Client: What is the target, and where does the binder sit?

Consultant: It is a TPR repeat protein from an unclassified Geomicrobium, or possibly one domain of it. The site spans several helices and their connecting loops, mixing acidic side chains with aromatic and small residues.

Client: Here is the target sequence: MAKEVADAGILQDEENEQLYVVKSRLEQDDQPDLAKPDLYRALELNPGNFQAAKSLLDLLFEEEETEEMYRVIEKLRDAGEEDPLYTYYKGKAKHLEDEVEEALVLYEEVRNEIRNDGEAMEEFGYLLIENGRRKDGFEALRQAVILQEDNAGLAAYVERLIQED

And here is the starting minibinder: SELKPERLTIRKDGDRRRIEAETRNFVFIANLVRDGNGYRPRFRNRPVPGVAGSLTDEDFKQFRKDVRAFKRLVREIGREFARELRAQQ

Folding the sequences together gives this model.
């Protein structure tokens, strides 16, 4: 239904990036091979569509495609777009590559922008612990538990850290 | 890096699907509801009963990798469900 409405809209106006964004949202959780072309098209039409950029980078991160993540970020920056989100996603890619010190520098640059993002605070906490800053990491993970009620595995880890000390 | 669960369960109930993957230390759960020609997942996880006190930093590093691997598995299974719907047209 909603996807068919987006498809019909695209037939009428192939250069409306919002229709590609809507279509990609209907696709991205279970049809990422269809969602990615739609997101690339949306960003081609409007590099400033922040939600499309975030969606694409999330998909690439889940696929562990760090080199493509860097390419996308650089292309958006070359188009004149700059946002703390891109620093955060670069940090995620560096962390995935086990470049802990580089990832931590990037997360530190954006810590205020991510402070209410449960997934981001979780990643920041892991980086801090891995870099020997255990107390700071524990506090970031406690924040992440509060922000993520469906992540009982993390809650169990934080509880263990409390009991260990 | 693919998820290697000790148990994988897929249940179907009308327009809902549930995928549950149990590993040594954690259970990963996705509840999917049909949304047009596809399925939209909601993710949960929990430790296996009794293991929380024995989790190490390495176990937690594996947990992080397994969360991502589980999401990839659910997307692949969700694509199969979507293909089945389209084939019924």
């Amino acid at each position: 239904m909603a996807k068919e409405v987006a498809d019909a809209g695209i037939l009428q106006d192939e250069e409306n990036e919002q229709l590609y964004v809507v279509k990609s949202r209907l696709e991205q959780d279970d049809q990422p091979d269809l969602a990615k072309p739609d997101l690339y098209r949306a960003l081609e039409l409007n590099p400033g569509n922040f939600q499309a950029a975030k969606s694409l980078l999330d998909l690439l991160f889940e696929e562990e495609e760090t080199e493509e993540m860097y390419r996308v970020i650089e292309k958006l920056r070359d188009a004149g777009e700059e946002d703390p989100l891109y620093t955060y996603y670069k940090g995620k890619a560096k962390h995935l590559e086990d470049e802990v010190e580089e990832a931590l520098v990037l997360y530190e640059e954006v810590r205020n922008e991510i402070r209410n993002d449960g997934e981001a605070m979780e990643e920041f906490g892991y980086l801090l612990i891995e870099n020997g800053r255990r107390k700071d990491g524990f506090e970031a993970l406690r924040q992440a538990v509060i922000l993520q009620e469906d992540n009982a595995g993390l809650a169990a880890y934080v509880e263990r850290l409390i009991q260990e000390d | 890096s693919e998820l290697k669960p000790e148990r994988l369960t897929i249940r179907k109930d009308g327009d809902r699907r549930r995928i549950e993957a149990e590993t040594r230390n954690f259970v990963f759960i996705a509840n999917l509801v049909r949304d047009g020609n596809g399925y939209r997942p909601r993710f949960r996880n929990r430790p296996v009963p009794g293991v929380a006190g024995s989790l190490t930093d390495e176990d937690f590093k594996q947990f992080r990798k397994d969360v991502r691997a589980f999401k990839r598995l659910v997307r692949e299974i969700g694509r199969e469900f979507a293909r089945e719907l389209r084939a019924q047209q």

Consultant: Each mutant is compared with the parent sequence, meaning the best design so far. All structures and binding outcomes here are predictions, with no experimental measurements behind them.

Client: How do the predictions rate F60N: helps, hurts, or neutral?

Consultant: It hurts badly. In the binder's helix, F60 rests against target Y126, L154 and Y157. With asparagine there, no reliable bound arrangement emerges. A small polar amide probably cannot cover this hydrophobic patch as the ring does.

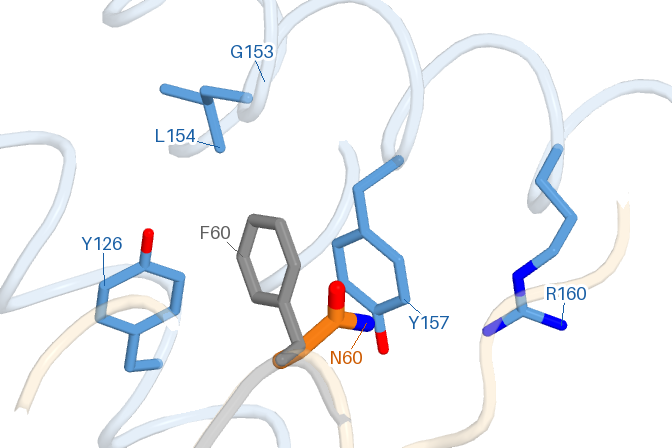
F60N is overlaid on the parent's pose, with the old side chain gray, the new one orange, and target residues including Y126, L154 and Y157 blue. The close-ups each come from a single predicted structure, whose polar contacts are dashed; the text follows the consensus of the predictions, so the two can differ.

Client: Is predicted binding preserved, improved, or reduced following R75S?

Consultant: Reduced. The binder's helical R75 lies against target E62. Serine hydrogen-bonds to E62 instead, while binder R72 loses its bond to that residue's backbone. The new bond apparently does not repay the lost packing.

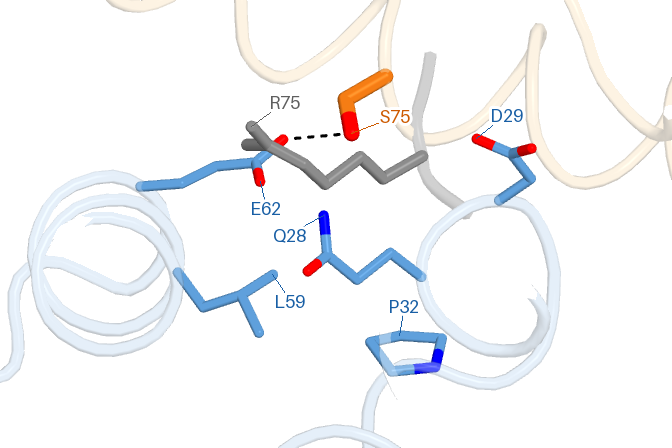
R75S is shown with target P32, L59 and E62.

Client: Give a verdict on R75I: tighter, looser, or the same modelled binding?

Consultant: Tighter, so this becomes the parent sequence. Isoleucine keeps the packing against target E62 that serine gives up, suggesting that bulk matters here. Elsewhere, binder F60 gains contact with target R160, although binder R68 leaves target F61.

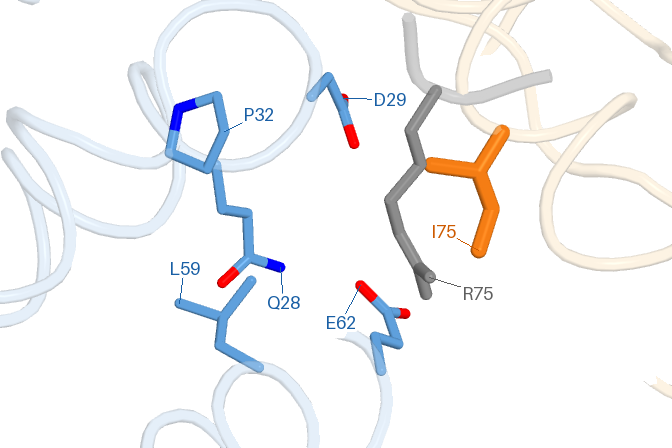
R75I is shown with target P32, L59 and E62.

Client: Would N45Y be expected to help or hurt the interaction?

Consultant: Hurt, and greatly. N45, on the binder's fourth strand, pairs its backbone with target D150 and A152, while its side chain hydrogen-bonds to N151 and the backbone of A152 and G153. Tyrosine retains some backbone pairing and reaches target E122, but loses those side-chain bonds. The compact amide seems suited to this spot, where a target loop enters a helix.

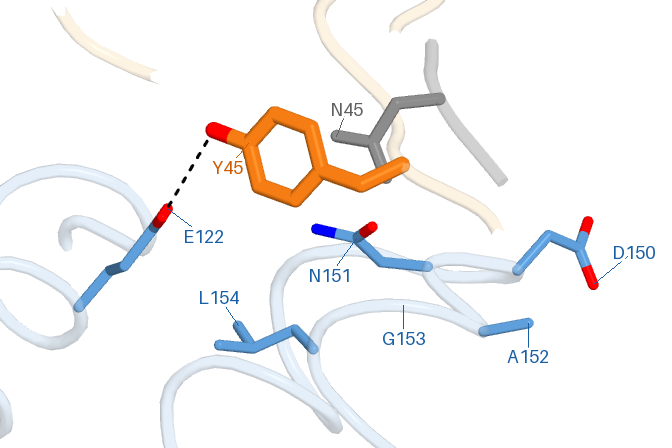
N45Y appears with target E122 and D150 through L154.

Client: Claim: R42M/R72M is a better predicted binder than the parent sequence. Agree or disagree?

Consultant: Disagree; it comes out far worse. The binder's strand residue R42 forms a salt bridge with target D150, and its helical R72 with target E64. The mutant docks differently, with M42 against target E64, T66, L96 and E97, and M72 lacking a lasting partner. Removing positive charge may upset docking on this acidic surface, but neither replacement can be blamed alone.

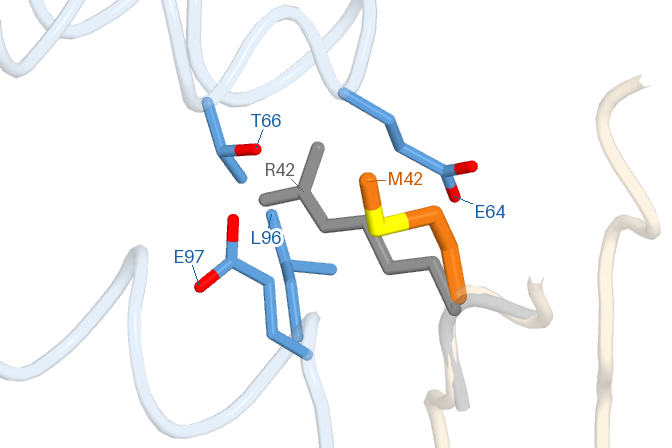
R42M appears with target E64, T66, L96 and E97, with the old binder overlaid on the new pose.

Client: Rate R42Q/N45H as predicted: helpful, harmful, or neutral?

Consultant: Very harmful. Binder Q42 loses the bridge to target D150. Binder H45 still touches target N151 and bonds to the G153 backbone, but the rest of asparagine's network disappears and the binder shifts. That network is a plausible cause, though the replacements are not separated here.

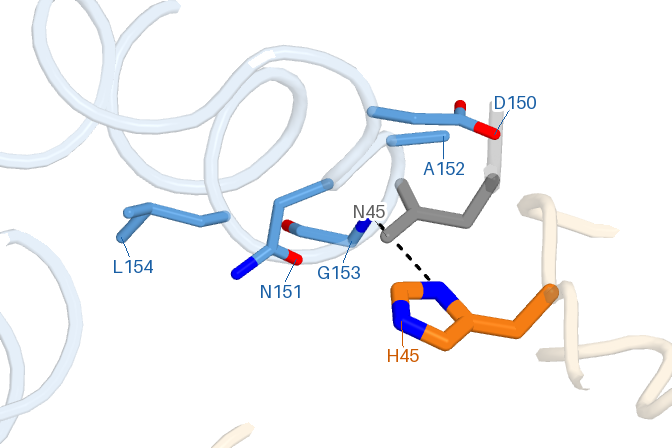
N45H is drawn beside target D150 through L154.

Client: With N45L, is computed binding preserved, improved, or reduced?

Consultant: Sharply reduced, and the mutant finds no dependable placement. Leucine is close to asparagine in size, but its side chain cannot hydrogen-bond to target N151, A152 or G153. Together with tyrosine and histidine, it suggests that this position needs both the amide's shape and its polarity.

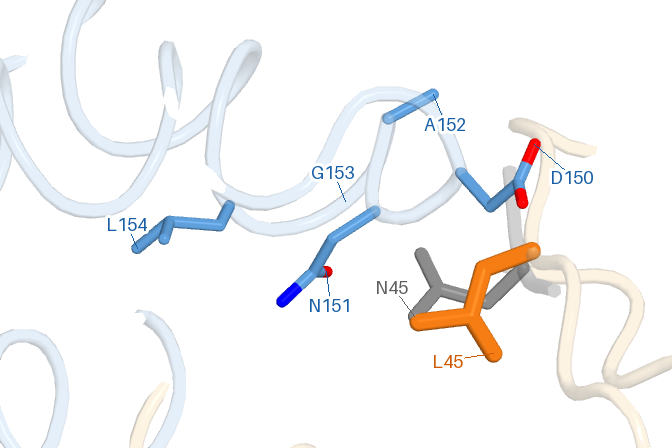
N45L is overlaid on the parent's pose beside target D150 through L154.

Client: What is the predicted verdict on F43H: tighter, looser, or the same?

Consultant: About the same, so the parent sequence stays. At this position on the binder's fourth strand, either ring only grazes target D150, leaving little direct interaction to change.

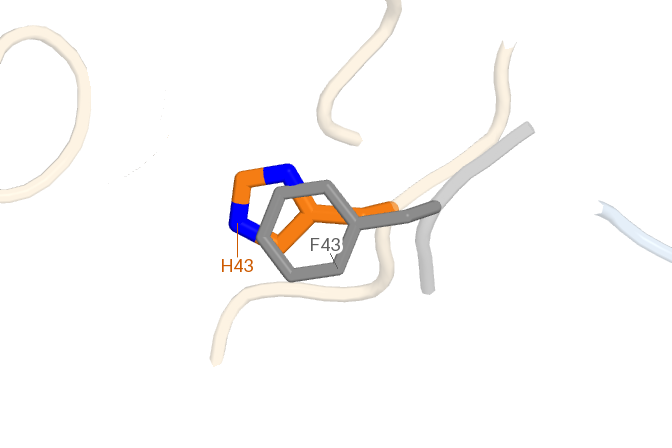
F43H is shown with no target residue near enough to draw.

Client: Would P41M help or hurt the modelled interaction?

Consultant: Help, and it is carried forward. In the parent sequence, P41 on the fourth strand has no persistent target contact, whereas methionine brushes target D30 and P32. The binder shifts, and its R68 now lies against target F61 and E64 and bonds to the F61 backbone. The benefit may come from this repositioning more than from methionine's own light touch.

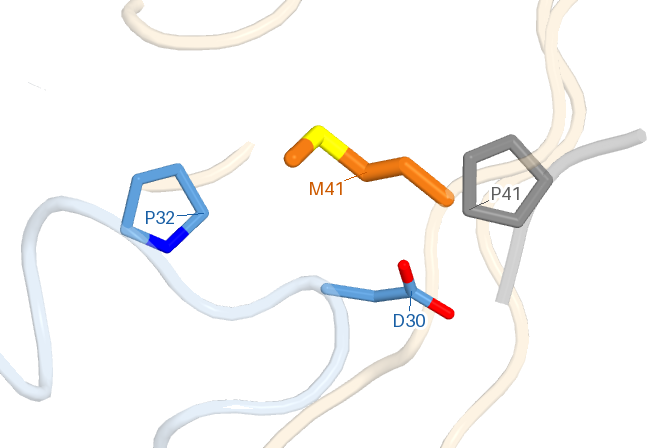
P41M is shown with target D30 and P32.

Client: Suppose I claim that R68L/Q89M binds better than the parent sequence. Do the predictions agree?

Consultant: They disagree; it is far worse. The binder's helical R68 engages target F61 and forms salt bridges with E62 and E64. Leucine keeps none of this, and the binder moves. Its terminal residue 89 has no stable target contact in either form, so losing R68 is the likelier cause, though that is not isolated.

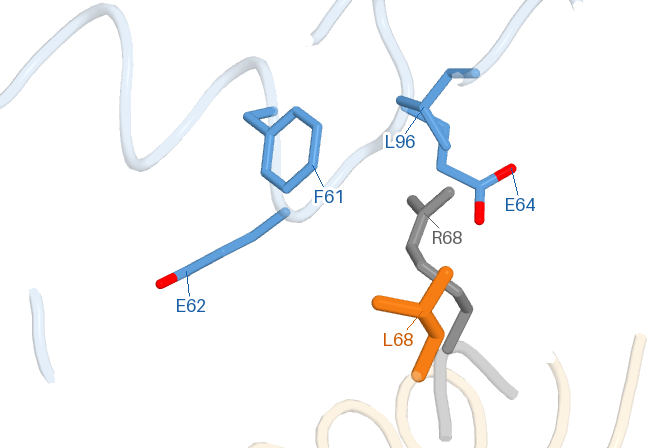
R68L is drawn with target F61, E62, E64 and L96.

Client: How does K4R/I75R rate in the predictions: helps, hurts, or neutral?

Consultant: It helps, and both replacements enter the parent sequence. Binder I75 only leans on target E62, while the restored arginine forms salt bridges with D33 and E62 and lies against L59. Binder Y39 also gains a hydrogen bond to target D33. Binder loop position 4 makes no lasting contact either way. Arginine is outdone by isoleucine earlier, so perhaps the shift accompanying M41 lets it reach these acids, but a contribution from K4R cannot be excluded.

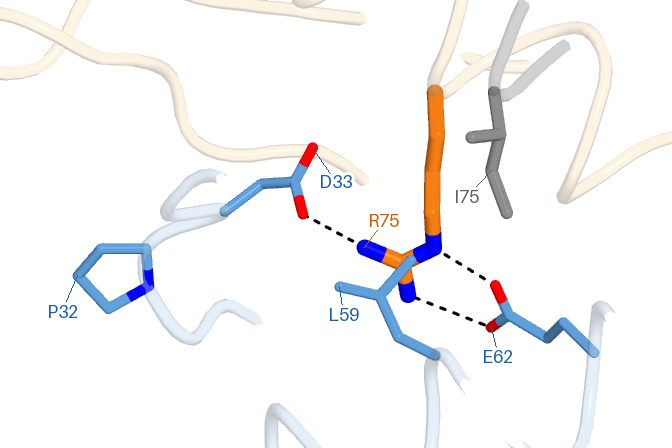
I75R is shown with target P32, D33, L59 and E62.

Client: Following F43R, is binding expected to be preserved, improved, or reduced?

Consultant: Reduced. Both side chains merely skim target D150, so direct contacts do not explain it. Binder Y39 loses its bond to target D33 and binder R75 leaves target L59, which suggests an indirect cost despite a new bridge from binder R42 to target E149.

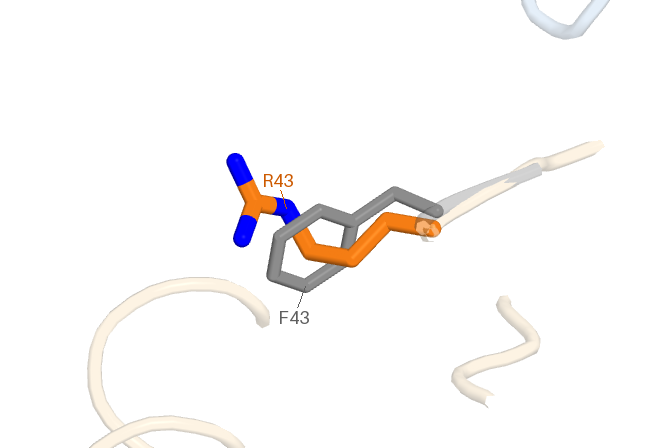
F43R is shown with the old binder overlaid on the new pose and no target residue near enough to draw.

Client: Your verdict on F43Y: tighter, looser, or the same in the models?

Consultant: Looser. Tyrosine, like phenylalanine, hardly meets target D150, and again the bond from binder Y39 to target D33 goes. Position 43 may influence how the strand sits, although histidine's tolerance in an earlier parent sequence argues against a strict need for phenylalanine.

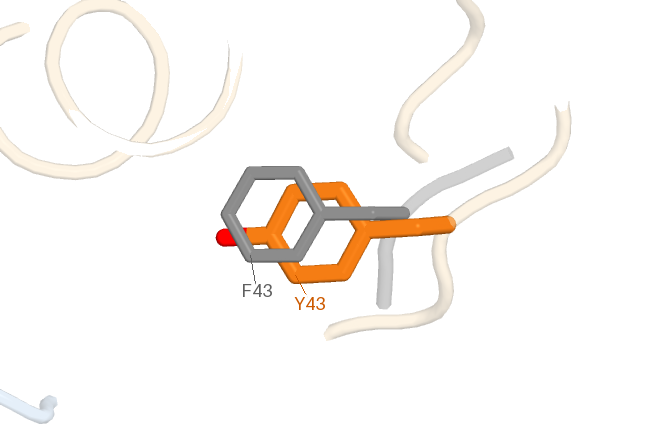
F43Y appears without target residues, as none is close enough.

Client: Would R42K help or hurt predicted binding?

Consultant: Neither, really, and R42 is kept. Binder R42 bridges to target D150, while lysine holds no consistent contact. That salt bridge therefore looks dispensable, at least when the positive charge remains.

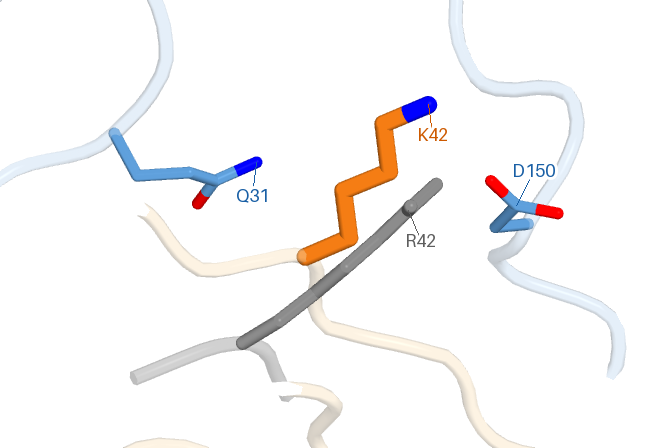
R42K is drawn with target Q31 and D150.

Client: Claim: R64K is computed to bind better than the parent sequence. Agree or disagree?

Consultant: Disagree; it fares far worse. In the binder's helix, both residues lie against target Y126 and form a salt bridge with E130, so those contacts do not explain the loss. The binder shifts, however, separating its Y39 from target D33 and its R72 from target E63. Arginine's longer reach and flat charged group may hold an alignment that lysine cannot.

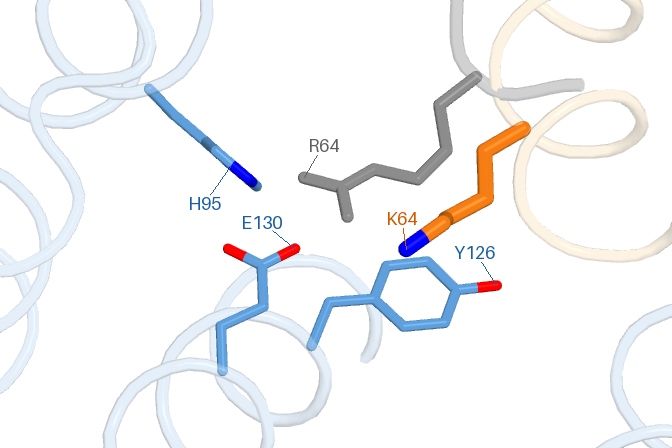
R64K is shown with target H95, Y126 and E130.

Client: Rate the expected effect of M41V/R42V: helps, hurts, or neutral?

Consultant: It hurts. Binder M41 rests on target D33 in this parent sequence, and V41 loses that contact. Binder V42 only brushes target D150, where arginine makes a salt bridge. The binder shifts, and its Y39 also leaves D33. Short, branched side chains may lack the reach needed along this strand, though their separate effects are unknown.

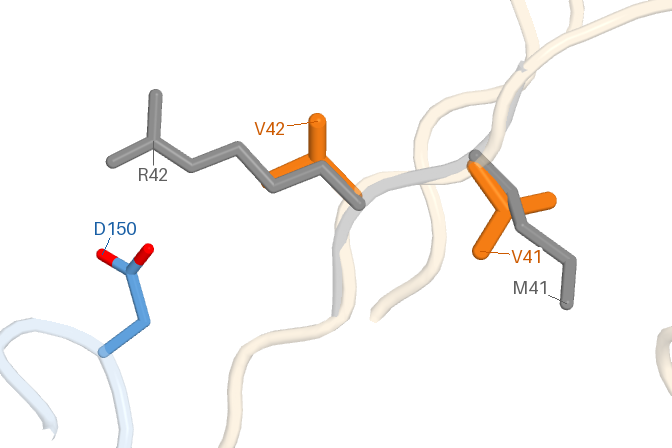
M41V/R42V appears with target D150, with the old binder overlaid on the new pose.

Client: Which design is best overall?

Consultant: The one carrying K4R/P41M relative to the start, with position 75 back to arginine. It is predicted to bind far better than the starting design, with a confidently modelled interface.

Its sequence is: SELRPERLTIRKDGDRRRIEAETRNFVFIANLVRDGNGYRMRFRNRPVPGVAGSLTDEDFKQFRKDVRAFKRLVREIGREFARELRAQQ

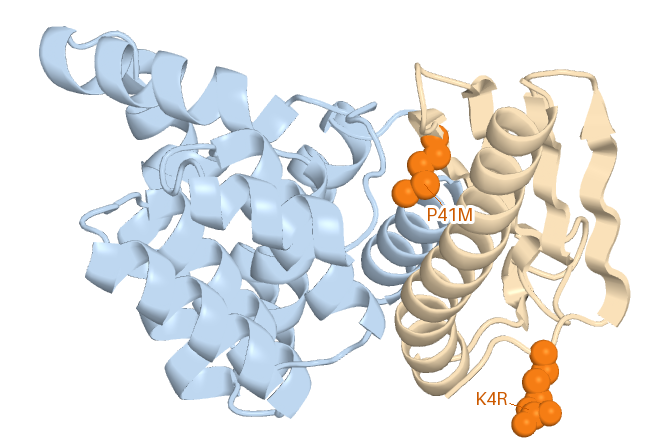
The final complex shows the target in pale blue and the binder in pale orange, with the K4R and P41M side chains as orange spheres.

Client: So what does this target want from a binder?

Consultant: The predictions favor asparagine at binder position 45, hydrogen-bonding to target N151 through G153, and a large hydrophobic side chain such as phenylalanine at 60, against the patch around target Y157. Along the binder's helix, they favor arginines that combine packing with charge pairing: R64 at target Y126 and E130, R68 at F61 and E64, and, alongside M41 and R4, R75 at D33, L59 and E62. Support for binder R72 is less direct.

On the binder's strand, they favor methionine at 41, accept arginine or lysine at 42, and prefer phenylalanine to arginine or tyrosine at 43. They disfavor swapping the amide at 45 for a ring or a hydrophobic group, placing small polar residues at 60 or 75, and stripping positive charge from the helix's contact face. At 64, even a change to lysine is predicted to be costly.